# Nanobody variants against a Rhizobium nodulation protein

A methionine on a helix of the target, a Rhizobium nodulation protein, offered its flexible, hydrophobic side chain to both CDR1 and CDR3 of the starting nanobody. The surrounding helical surface mixed nonpolar patches with glutamates.

Target sequence: MARSNRREAGRRRLAMRLPQMRKLIMAACDPLQLELFEAYQMAVEARDAVQRQRCNPNLVREYDETCFEIEQHVIRAIREPAFA

Starting nanobody: QVQLQESGGGLVQPGSSLRLSCAASGFAFSVFSMHWVRQAPGKGPEWVSSISHNGDTTNYATSVKGRFSISRDNPSKTLYLQMNSLRPEDSAVYYCAAGLTNAPPDDLSLYEYRGQGTQVTVSS

Every structure and binding outcome here came from computation rather than experiment. Residues are numbered sequentially along each chain, not by an antibody scheme. Each step altered the parent sequence, meaning the best design up to that point, and was ranked against it.

## Step 1: H53→S

Binder H53, in CDR2, lay against target E69. With serine there, the nanobody was predicted to bind far more tightly, and this variant became the parent sequence. S53 only grazed E69, which suggested that the bulky ring had cost more than its contact was worth.

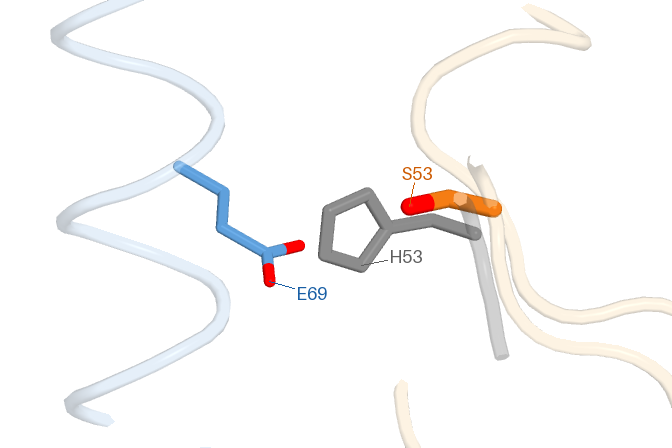
H53→S beside target E69, with the old side chain gray, the new one orange and the target blue. These views use one predicted model apiece and draw its polar contacts as dashes; only those that persist from model to model count as bonds in the text.

## Step 2: A28→L

Leucine replaced CDR1 residue A28, whose methyl group rested on target E35 and L36. The modelled interface deteriorated sharply, and alanine stayed. No reliable binding geometry emerged, possibly because leucine needed more room than the helix allowed.

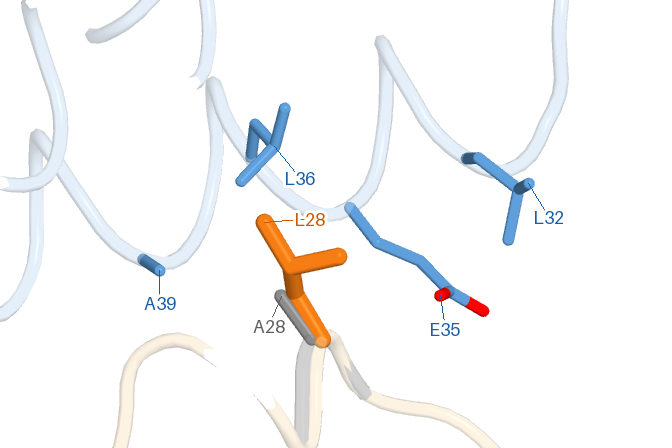
A28→L, overlaid on the parent pose, near target L32, E35, L36 and A39.

## Step 3: G26→I and S53→H

The backbone of G26, in CDR1, hydrogen-bonded to target R3, while S53 brushed target E69. Changing both was computed to be strongly unfavorable. The nanobody shifted: I26 lost the R3 bond, binder F27 engaged target P31, L32 and E35, and binder A28 and F32 lost packing. H53 again lay against E69, and since histidine was already a liability, the cost of isoleucine remained unclear.

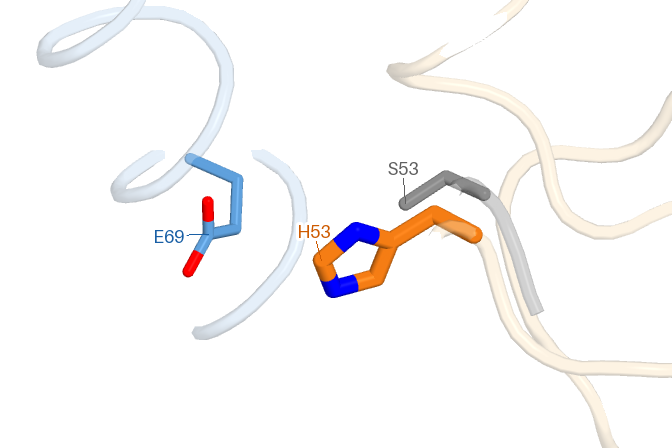
S53→H beside target E69.

## Step 4: S30→P

S30, in CDR1, made only glancing contact with target H73. Proline left predicted binding about the same and was not adopted. It touched H73 just as lightly, and the loop apparently tolerated its restricted backbone.

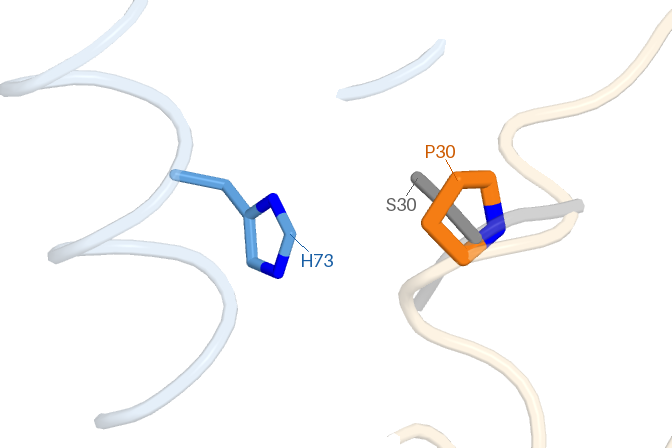
S30→P beside target H73.

## Step 5: S53→G

This change removed the binder side chain that skimmed target E69. It was computed to be roughly neutral, so serine remained. G53 had no stable target contact, implying that small size mattered more here than a hydroxyl group.

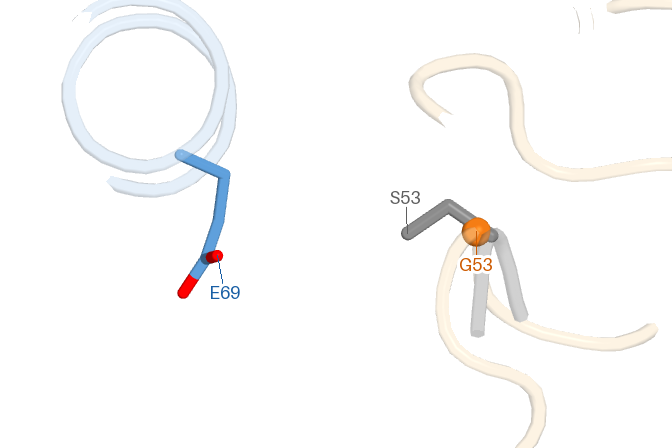
S53→G near target E69.

## Step 6: E112→Y

CDR3 residue E112 leaned on target M42. Tyrosine was predicted to impair binding severely and was discarded. It packed against target E38, A39 and M42 and hydrogen-bonded to E38 and the backbone of E35 and A39. However, the pose moved, separating binder F32 and Y113 from M42 and binder A28 from E35. The new contacts probably could not repay those losses.

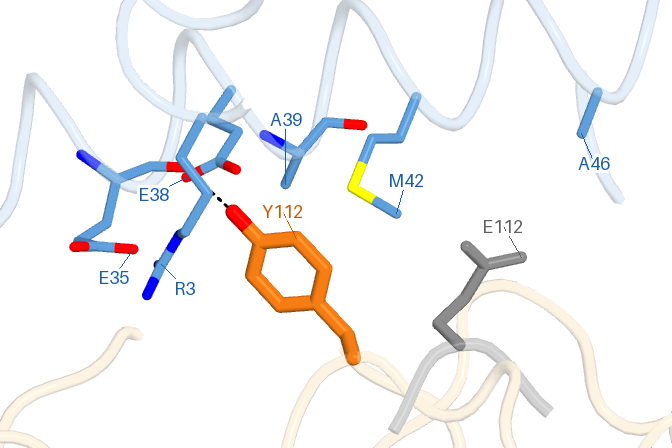
E112→Y with target E35, E38, A39 and M42.

## Step 7: S30→F and S53→N

These binder serines lightly touched target H73 and E69, respectively. The double variant was predicted to bind much more weakly, and both serines stayed. F30 packed against target L32, L36 and H73, and N53 hydrogen-bonded to E69. These added contacts did not explain the loss, and neither change could be blamed separately.

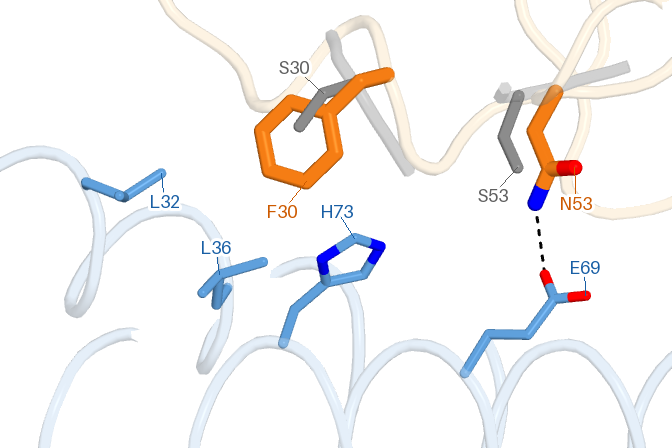
S30→F and S53→N with target L32, L36, E69 and H73.

## Step 8: S30→P and E112→D

Binder S30 grazed target H73, and binder E112 rested on target M42. With proline and aspartate, the modelled interface improved, and both entered the parent sequence. P30 brushed target E69 and H73, while D112 kept the M42 contact. Because proline alone had been neutral, the gain pointed to aspartate, at least alongside P30. The shorter acid may have fitted more easily beside the methionine.

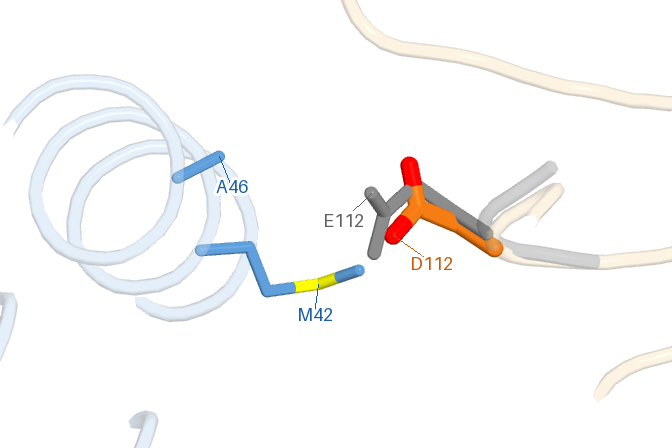
E112→D near target M42 and A46.

## Step 9: A28→G and T101→G

Binder A28 contacted target E35 and L36, and T101, in CDR3, nestled among target L59, E62 and Y63. Removing both side chains was computed to be highly unfavorable. The variant could not be placed with confidence. Lost packing and looser loops were plausible causes, though each change's share was unknown.

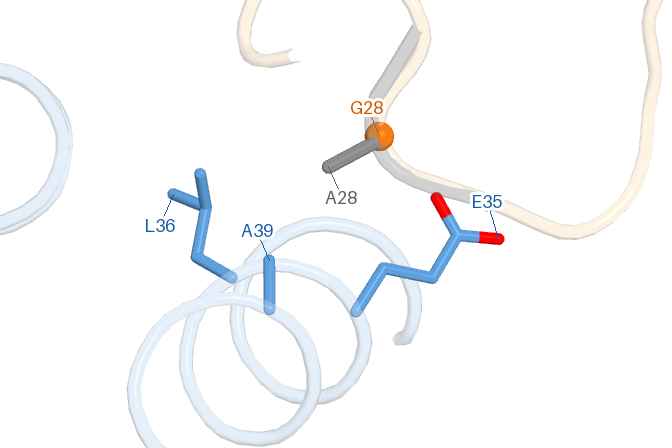
A28→G, overlaid on the parent pose, near target E35, L36 and A39.

## Step 10: P105→Y

P105, in CDR3, had no persistent contact with the target. Tyrosine was predicted to impair binding greatly, so the parent sequence stood. Y105 scarcely reached target L59. Proline may have helped shape the loop in this sequence, but the contacts offered no explanation.

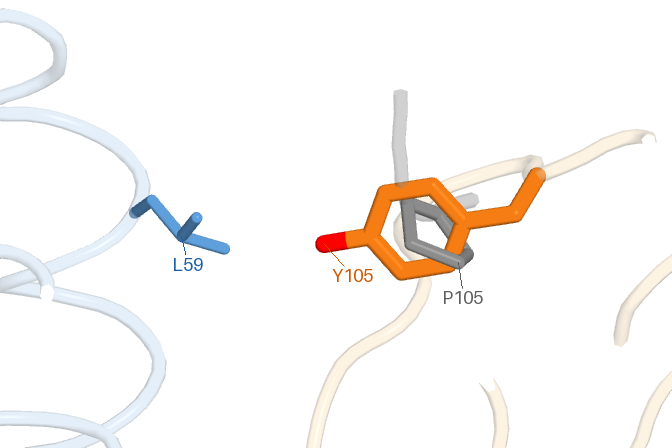
P105→Y near target L59.

## Step 11: P105→Y and S109→D

Neither of these CDR3 residues touched the target steadily. When both were changed, the modelled interface deteriorated markedly. Y105 again skimmed target L59, and D109 found no lasting partner. Aspartate evidently failed to offset the cost of the tyrosine.

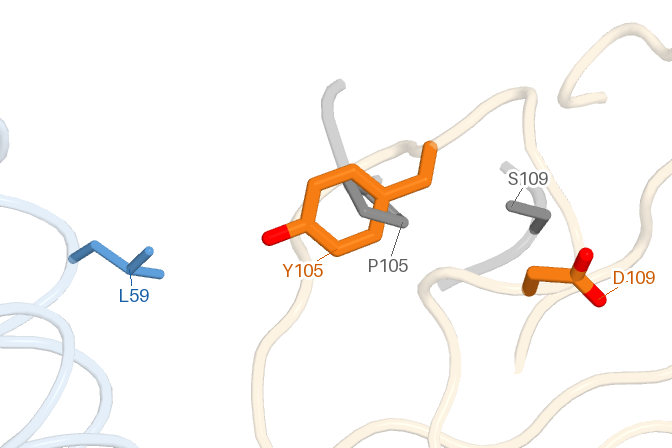
P105→Y and S109→D with target L59, the parent binder overlaid on the new pose.

## Step 12: A103→G

A103, in CDR3, made marginal contact with target E62. The glycine variant was predicted to bind far more weakly and was set aside. That faint contact vanished, but a likelier cause was added flexibility next to binder N102, whose backbone hydrogen-bonded to E62.

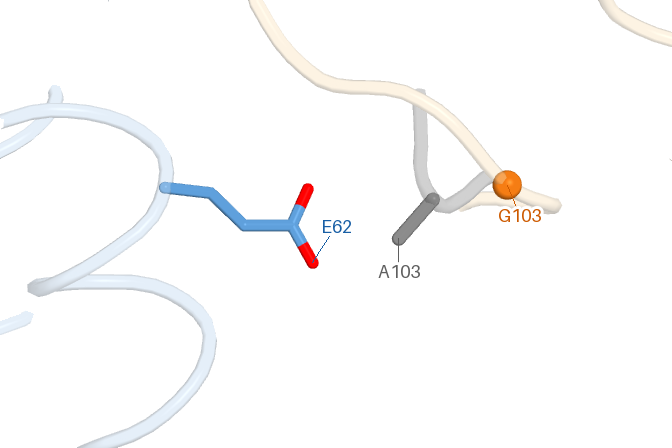
A103→G near target E62.

## Step 13: A103→E and D112→E

Binder A103 bordered target E62, while binder D112 lay on target M42. Glutamate at both positions was computed to be very unfavorable. E112 still touched M42, but E103 brought a negative charge close to E62, and binder N102 lost its hydrogen bond. Repulsion probably compounded the cost of giving up D112.

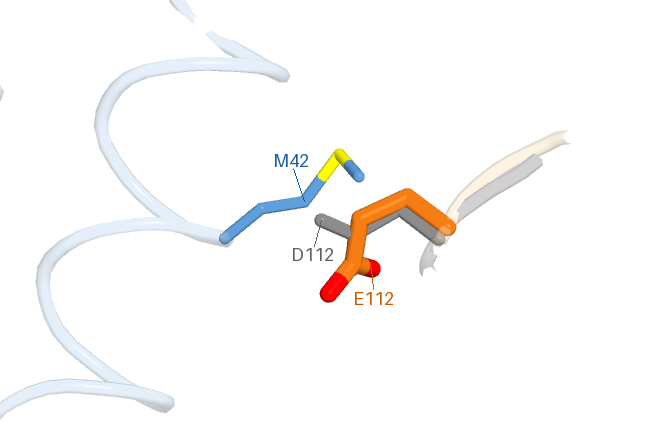
D112→E beside target M42.

## Step 14: T101→S and Y113→F

In CDR3, T101 fitted against target L59, E62 and Y63, and Y113 against target M42. Together the changes were predicted to impair binding substantially. S101 hydrogen-bonded to E62 and still met Y63 but lost L59, while F113 stayed on M42. Threonine's methyl group may have mattered, although the missing tyrosine hydroxyl could also have contributed.

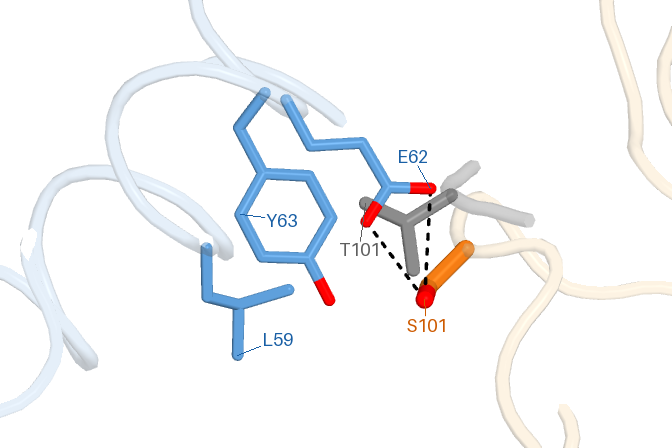
T101→S among target L59, E62 and Y63.

## Step 15: A28→H

Histidine replaced the binder alanine lying against target E35 and L36. This variant was predicted to bind much more weakly and was dropped. H28 kept both contacts, yet binder N102, in another loop, lost its hydrogen bond to target E62. As with leucine, bulk seemed the likely problem, here perhaps disturbing how the nanobody sat.

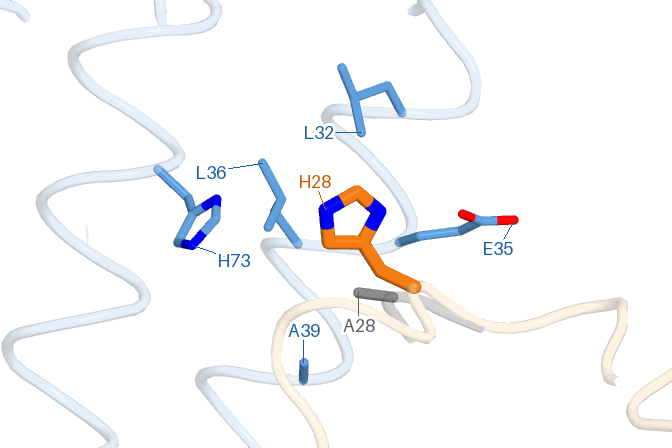
A28→H with target L32, E35, L36, A39 and H73.

## Step 16: A28→R and L100→H

Binder A28 touched target E35 and L36. L100, in CDR3, lay among target M42, A43, Y63 and T66, with a backbone hydrogen bond to T66. The modelled interface deteriorated greatly with this pair, and no dependable pose was found. Crowding at position 28, a polar ring in a largely nonpolar site, or both could have been responsible.

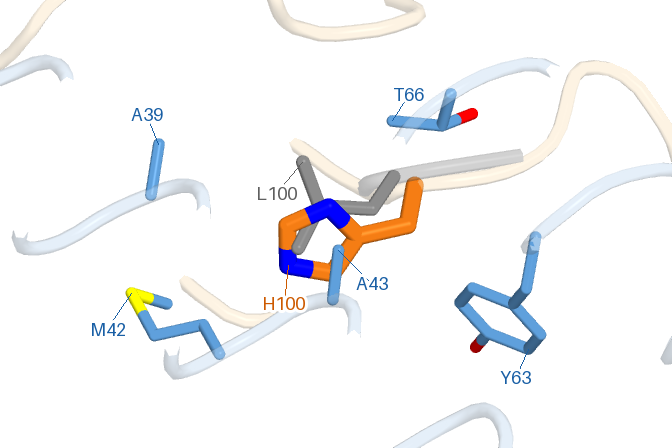
L100→H, overlaid on the parent pose, among target A39, M42, A43, Y63 and T66.

## Step 17: D56→G and P105→Y

Neither D56, in CDR2, nor P105, in CDR3, held a steady target contact. The combination was predicted to improve binding, and both changes were kept. G56 made no stable contact, and Y105 only brushed target L59. Comparison with step 10 credited D56→G in the presence of Y105. The contacts did not show why, though removing negative charge from a binder facing an acidic site may have helped.

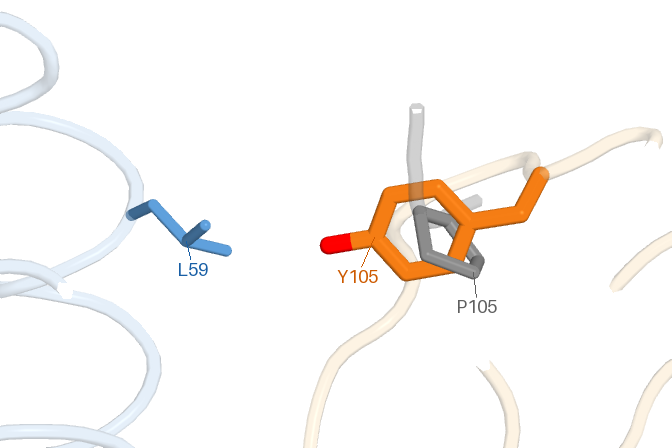
P105→Y beside target L59.

## The final design and what the target favored

Step 17 gave the best design, predicted to bind far more tightly than the start. It carried S30→P, H53→S, D56→G, P105→Y and E112→D.

Final nanobody: QVQLQESGGGLVQPGSSLRLSCAASGFAFPVFSMHWVRQAPGKGPEWVSSISSNGGTTNYATSVKGRFSISRDNPSKTLYLQMNSLRPEDSAVYYCAAGLTNAPYDDLSLYDYRGQGTQVTVSS

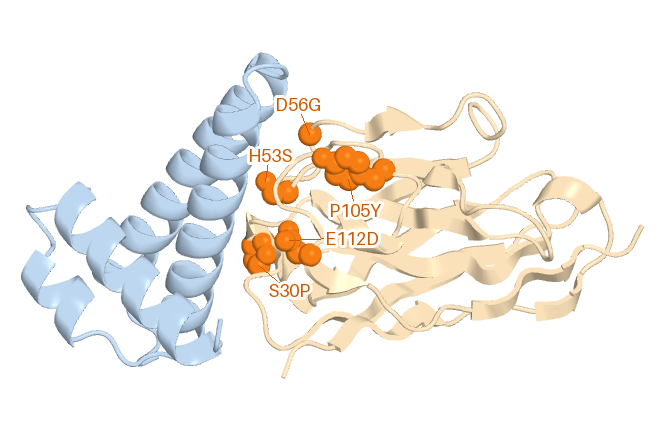
The final complex, with the target pale blue, the binder pale orange and side chains that differ from the start as orange spheres.

The predictions favored nonpolar packing around target M42, supplied by binder F32, L100 and Y113, with a short acid at 112 alongside. Binder T101 extended that packing to target L59 and Y63, and binder V31 covered target I70 and H73. Backbone hydrogen bonds joined binder G26, L100 and N102 to target R3, T66 and E62, respectively.

Elsewhere on the binder, the predictions preferred small residues: alanine at 28 and 103, and serine or glycine at 53, where the final serine hydrogen-bonded to target E69. They disfavored bulk at 28, 53 and 112, glycine at 103 and, probably, negative charge beside target E62. Tyrosine at 105 was favorable only together with G56. Overall, preserving the existing fit was predicted to serve better than adding contacts with larger side chains.